The target is a pyridoxamine 5'-phosphate oxidase family protein from an unclassified Synechococcus.

Target sequence: MSAQEKLKALLEGQPVASLAVLDHGSPAVSLVPFVVQWDPLRFAIVISDLSSHTQALRADPRASLLIHEPPTPGDPRSNHALPRVMVSGKAQFLSRKEAQAQGFEALYRAKYEIAEMILGLADFHFCQITPTGGSFIQGFGQAFRLSGPNLDQLEHLGRS

Starting minibinder sequence: NDDDEERSRLARKYFIKFLQAMYEAKKNGDDDDENLKLAKKYVRKYRKAAPESKESEHQLEIIDAALNFEGDNDLQVQFLEMVLLIIL

The two are predicted to dock like this:
Amino acid sequence: MSAQEKLKALLEGQPVASLAVLDHGSPAVSLVPFVVQWDPLRFAIVISDLSSHTQALRADPRASLLIHEPPTPGDPRSNHALPRVMVSGKAQFLSRKEAQAQGFEALYRAKYEIAEMILGLADFHFCQITPTGGSFIQGFGQAFRLSGPNLDQLEHLGRS
Amino acid sequence: NDDDEERSRLARKYFIKFLQAMYEAKKNGDDDDENLKLAKKYVRKYRKAAPESKESEHQLEIIDAALNFEGDNDLQVQFLEMVLLIIL
Repeated sequence: MSAQEKLKALLEGQPVASLAVLDHGSPAVSLVPFVVQWDPLRFAIVISDLSSHTQALRADPRASLLIHEPPTPGDPRSNHALPRVMVSGKAQFLSRKEAQAQGFEALYRAKYEIAEMILGLADFHFCQITPTGGSFIQGFGQAFRLSGPNLDQLEHLGRS
Repeated sequence: NDDDEERSRLARKYFIKFLQAMYEAKKNGDDDDENLKLAKKYVRKYRKAAPESKESEHQLEIIDAALNFEGDNDLQVQFLEMVLLIIL
């Protein structure tokens, strides 16, 4: 698989993302379910007004996501080289109609078995995160800076 | 107002405790009677604390969905896990 194909597989295959936000100027981290859309690349996280990271994002839309593979069972050193993507972006809250029109609800239903029951409840909404840049690590010899509308223009780090 | 904000804060506490107790009651495949009793206790405390608000309506919807969940135990655990993931 090419690095671009591996990046796409990682972003589409992992069940959760680590979300970093600014809570009154201080970094805060949480775990969120998410889906991705392409052309251009956009993330949609599922949020509730009951959560603190939702309130933080309403006040300051700057966000980062970390999406990584799990470590190899039986190899604790695999934690040092986890395949992972780090993305910087900006949050935009979506109405239910906007999320449906953009296909995020359908993607959420396809990714998570329980999605229909969550979407039947009024408190859960989508927040879109539009990437502004990122990096992709595929082991120590495979590190890339990401650019372009799908973050699929890979600049290899550590070569030359 | 200040009274509603304090009641909302307390209600959120009991709402989270309810969800956690339900998860603990269901997570191992069979109901745990002790944790189900705790979940029902936290629903009662929630109802006493909660002000009339849109937030309380949404929380009650979630409580009702969890208590009256239609599906097997694995799906109910997945529901509780997803709700807690999104909220916490």

All structures and binding effects described here are computed predictions, not experimental measurements.

In trial 1, with F69M/Q78F in place, the binder is predicted to underperform the starting design, which remains the reference for comparison. Binder Q78, on helix 4, donates a hydrogen bond to target E113. Phenylalanine lies against target E113 and I114 but cannot form that bond. In the preceding loop, binder F69 covers target I114 and M117, whereas methionine reaches only M117. Neighboring contacts also shift, and either substitution could be responsible.

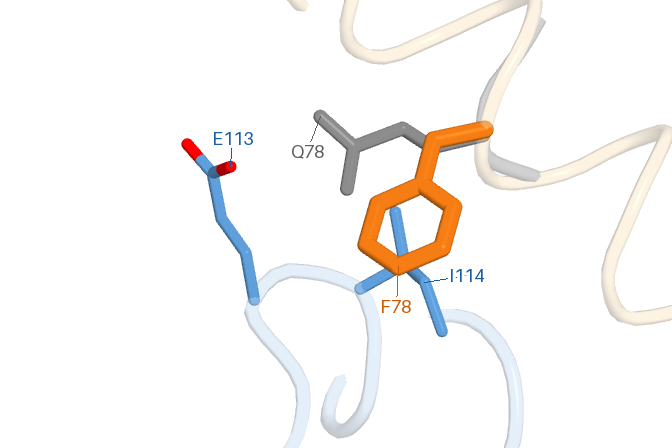
Binder substitution Q78F beside target E113 and I114, with the old side chain gray, the new one orange and target residues blue. Only one of the repeated predictions is pictured each time, with dashes for its possible hydrogen bonds; the text follows the consensus of the predictions, so the two can differ.

According to the prediction for trial 2, E55K/D64N makes the binder better at holding the target. Both positions lie on helix 3. Residue 55 rests against target L50 before and after, and residue 64 has no stable target contact in either form, so the contacts do not explain the gain. Removing negative charge may suit a site that includes target D49 and D123. This variant becomes the reference.

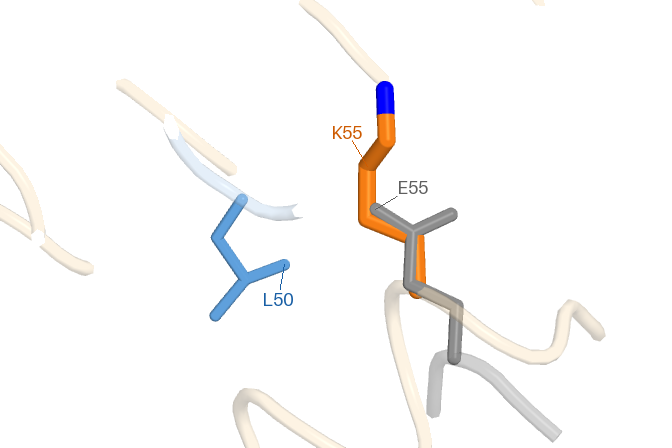
Binder substitution E55K beside target L50.

Trial 3 builds K55A/I87V from the reference, and the variant is predicted to bind neither more strongly nor more weakly. Alanine at 55 only grazes target L50, while valine at 87, on helix 4, preserves the isoleucine's contacts with target L50 and F124. Lysine itself therefore seems dispensable, and a smaller hydrophobic side chain seems sufficient at 87. The reference is unchanged.

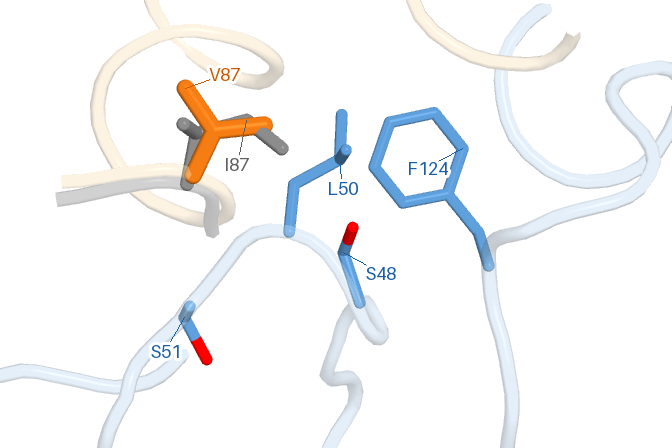
Binder substitution I87V among target S48, L50, S51 and F124.

If E61Y/I86Y is engineered into the binder, as in trial 4, the target is expected to find it a far looser partner. In the reference, E61 on helix 3 hydrogen-bonds to the backbone of target A122, and I86 on helix 4 nestles among target P33, V46, I47, S48 and F124. The variant cannot be placed reliably on the target, so its contacts are unknown. Tyrosine may overfill the pocket at 86, forfeit the bond at 61, or both. Neither substitution is kept.

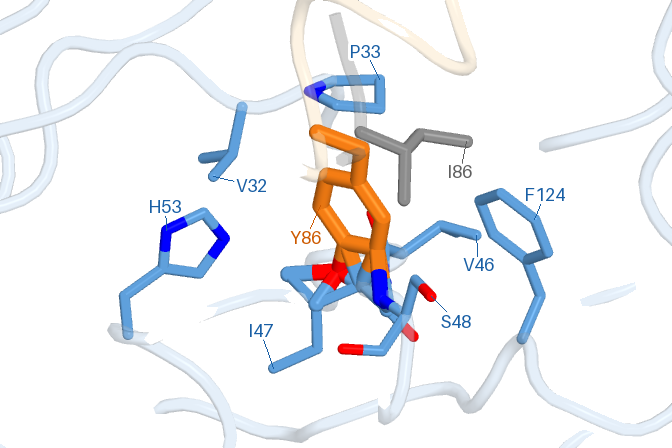
Binder substitution I86Y with target residues including P33, V46, I47, S48 and F124.

In trial 5, F15H/F79Y makes for essentially unchanged predicted binding, and the reference stands. Binder F15, on helix 1, leans on target L50, which histidine only brushes. Binder F79, on helix 4, meets target I114, M117, I118 and L121, and tyrosine retains all but M117. This hydrophobic patch apparently accepts an added hydroxyl when the aromatic ring is preserved.

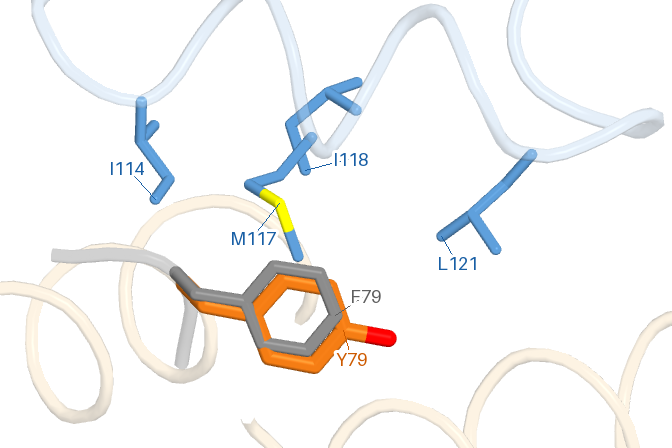
Binder substitution F79Y against target I114, M117, I118 and L121.

With K55R/F69D/E70M/F79L in place in trial 6, the modelled binder falls far short of the reference and is discarded. No reliable bound arrangement emerges. F69D puts a charge where a ring covered target I114 and M117, and F79L removes another ring from the same patch, plausibly stripping much of its hydrophobic cover. The effects of K55R, beside target L50, and E70M, at a loop position that skims target M117, cannot be separated from these.

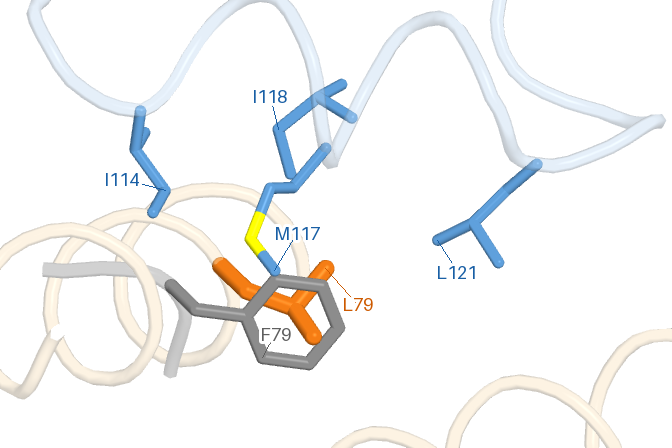
Binder substitution F79L, overlaid on the reference pose, with target I114, M117, I118 and L121.

The prediction for trial 7 is that F15R/H58W/E61R/D74E leaves the binder far worse at holding the target. Its position on the target is uncertain, so only the old contacts offer clues. Binder H58, on helix 3, lies against target L50 and D123, where tryptophan may be too bulky. Arginine could disturb the contact of residue 15 with target L50 or the bond from residue 61 to target A122. D74E, on helix 4, retains a negative charge at a position near target E113. The reference stays.

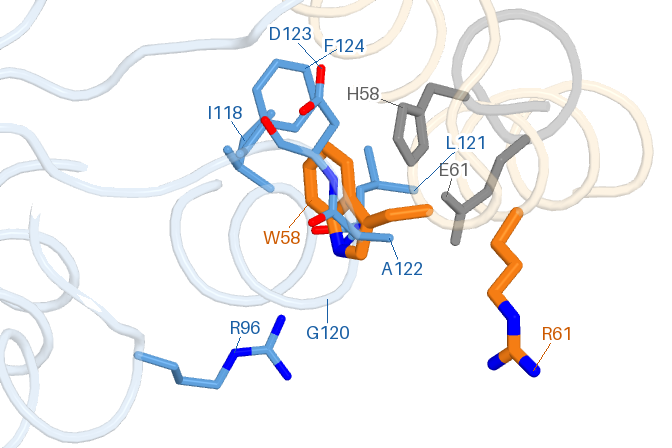
Binder substitutions H58W/E61R, overlaid on the reference pose, with target residues including R96, L121, A122 and D123.

The R12K/F79L variant of trial 8 is a far weaker binder than the reference by prediction, and is set aside. It too has no dependable pose. Binder R12, on helix 1, hydrogen-bonds to the backbone of target L50, and lysine keeps the charge without the same reach or geometry. Leucine at 79 remains hydrophobic but lacks the broad ring that spans target I114 to L121. Either apparently conservative substitution could be costly.

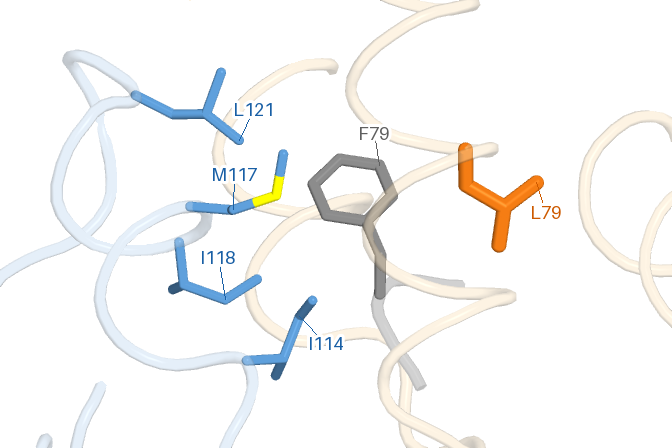
Binder substitution F79L, superimposed on the reference pose, beside target I114, M117, I118 and L121.

If the binder carries I62L/F79I, as in trial 9, the target is predicted to find it a much looser partner. Binder I62, on helix 3, touches target F124, and leucine's different branching may spoil that fit, although the new contacts cannot be modelled with confidence. Leucine and isoleucine at 79 have now both accompanied large losses, while tyrosine has not. This suggests a need for an aromatic ring, though no trial changes 79 alone. The reference is retained.

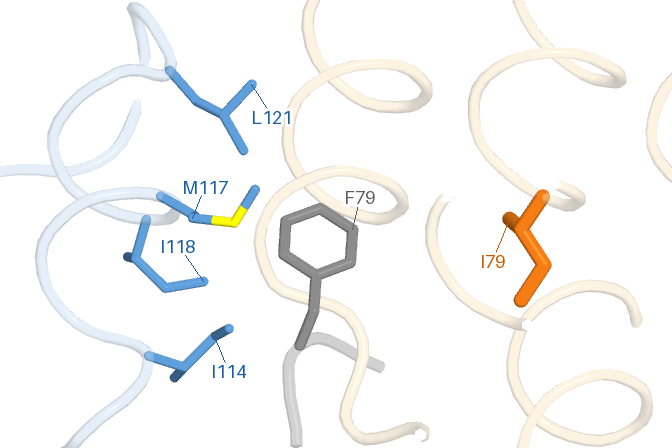
Binder substitution F79I, overlaid on the reference pose, with target I114, M117, I118 and L121.

In trial 10, H58F/L75K makes for a binder of about the same computed strength. Phenylalanine at 58 keeps the contacts with target L50 and D123. Lysine at 75, on helix 4, lies along target E113 and I114 as leucine does and adds a salt bridge to E113, while binder D74 no longer sits close to that like charge. The cost of desolvating the new ion pair may offset its attraction. Neither substitution is carried forward.

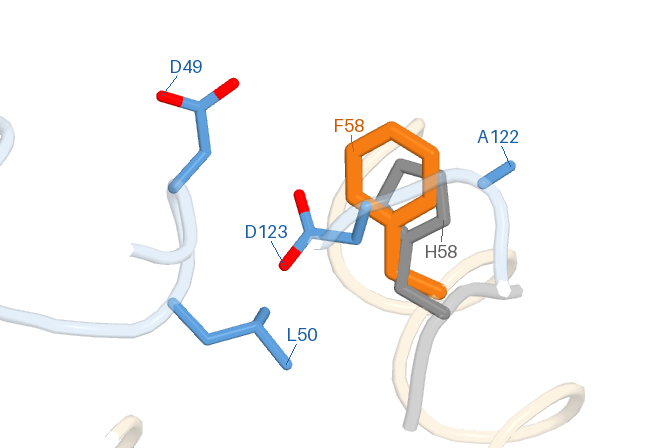
Binder substitution H58F near target D49, L50, A122 and D123.

With E61N/I87E in place in trial 11, the binder is predicted to underperform the reference by a wide margin. Asparagine at 61 loses the backbone bond to target A122 and most of the contact with target L121, which binder A65 now touches. Glutamate at 87 stays against target L50 and gains a hydrogen bond to S48, but loses F124. The new bond probably cannot repay the lost contacts and the cost of a charge among hydrophobic residues. The pair is dropped.

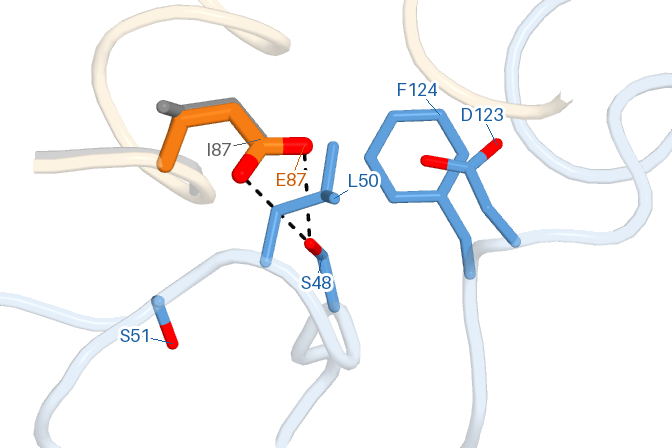
Binder substitution I87E among target S48, L50, S51, D123 and F124.

According to the prediction for trial 12, R12S/F15M makes the binder much worse at holding the target, so the reference stands. Both original residues engage target L50, and the variant has no well-defined bound position. Serine is probably too short to reproduce the arginine's backbone bond. Since histidine is tolerated at 15 and R12K also accompanies a large loss, position 12 is the likelier cause, though it is not isolated.

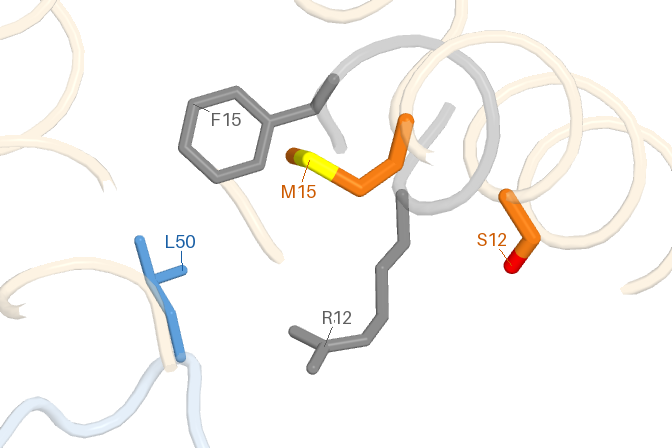
Binder substitutions R12S/F15M, overlaid on the reference pose, beside target L50.

Trial 13 builds K48A/H58Y/M82Q/L88Q from the reference, and the variant is predicted to be the stronger binder. Tyrosine at 58 keeps the contacts with target L50 and D123. Glutamine at 82, on helix 4, retains methionine's contacts with target P33, I114 and I118 but gives up Y112. The binder's terminal Q88 newly brushes target S30 and H53, while its residue 48, on helix 2, has no lasting target contact before or after. These small differences do not clearly explain the gain. All four substitutions enter the new reference.

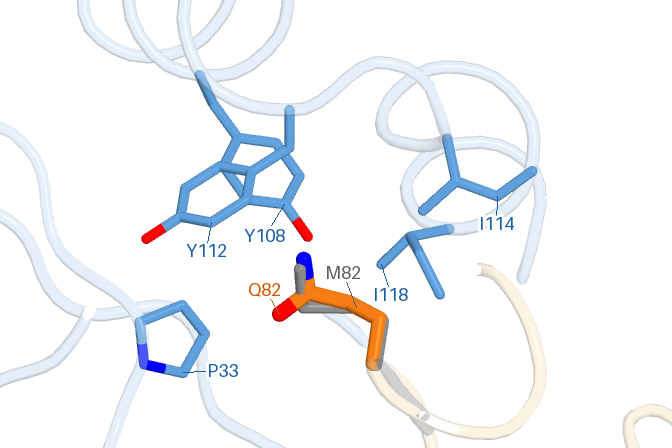
Binder substitution M82Q among target P33, Y108, Y112, I114 and I118.

If S8G/K37E is introduced, as in trial 14, the target is expected to find the binder an essentially unchanged partner. Neither position 8 on helix 1 nor position 37 on helix 2 engages the target consistently, before or after substitution, which probably explains the indifference. The reference remains that of trial 13.

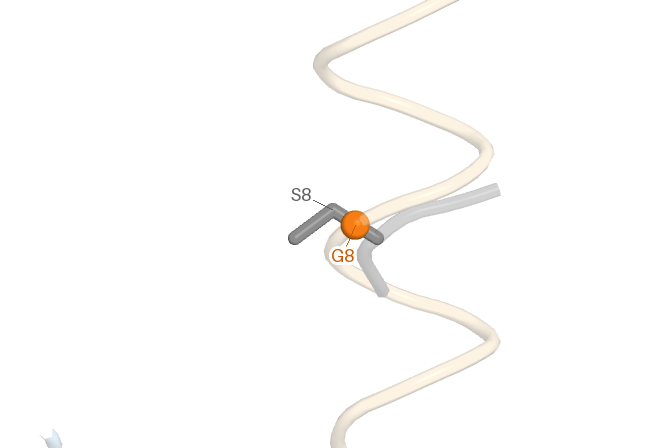
Binder substitution S8G, with no target residue near enough to be drawn.

In trial 15, I62L/Q78Y makes for a far worse predicted binder. The variant sits differently on the target: residue 62 leaves target F124, and residue 78 loses both its hydrogen bond to target E113 and its contact with I114. I62L and an aromatic residue at 78 have each appeared in an earlier loss, so either may contribute. Neither is kept.

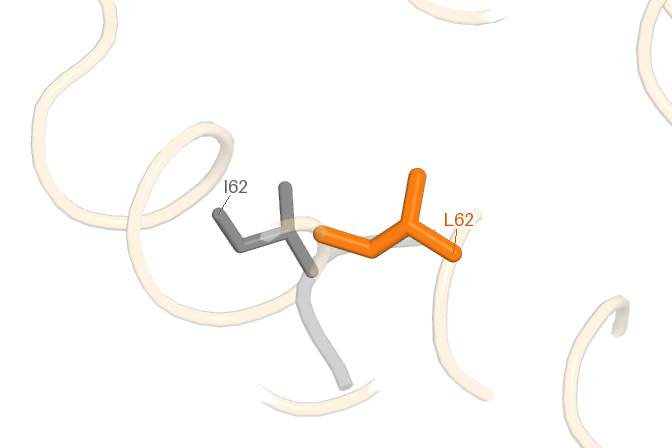
Binder substitution I62L, with the reference binder overlaid on the new pose and no target residue near enough to be drawn.

The best design overall is that of trial 13. It carries K48A/E55K/H58Y/D64N/M82Q/L88Q, has a confidently modelled interface and is predicted to bind far better than the starting design.

Final sequence: NDDDEERSRLARKYFIKFLQAMYEAKKNGDDDDENLKLAKKYVRKYRAAAPESKKSEYQLEIINAALNFEGDNDLQVQFLEQVLLIIQ

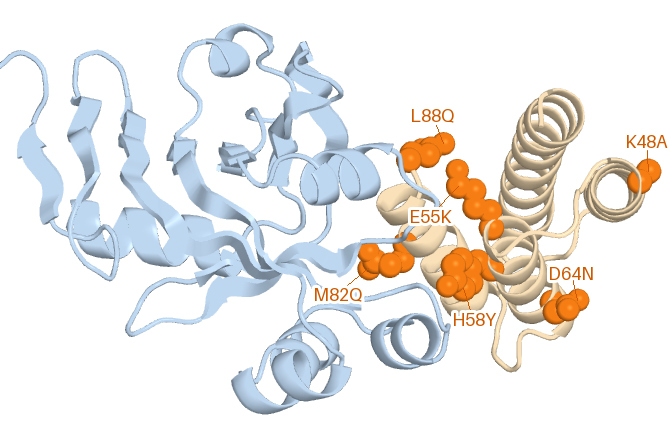
The final complex, with the target pale blue, the binder pale orange and the side chains that differ from the start as orange spheres.

Against this target, the predictions favor a largely hydrophobic face on helix 4, edged by hydrogen bonds. Because substitutions are always tested in groups, the preference at each position is an inference. Binder position 79 appears to need an aromatic ring, phenylalanine or tyrosine, which works with binder F69 to cover the patch formed by target I114, M117, I118 and L121. Isoleucine at 86 suits the pocket around target P33 and V46. Target F124 is met by binder I62, V83 and an isoleucine or valine at 87, while binder L85 covers target V16, L31 and P33.

Around this core, the predictions favor keeping binder R12 and E61 for their bonds to the target backbone at L50 and A122, and binder Q78 for its bond to target E113. Position 58 accepts histidine, phenylalanine or tyrosine, position 82 accepts methionine or glutamine, and less negative charge across 55 and 64 appears helpful. The changes to avoid are an aliphatic residue at 79, leucine at 62, a bulky ring at 78 or 86, an acidic residue at 69 or 87, and replacement of the side chains at 12 and 61 that bond to the target backbone.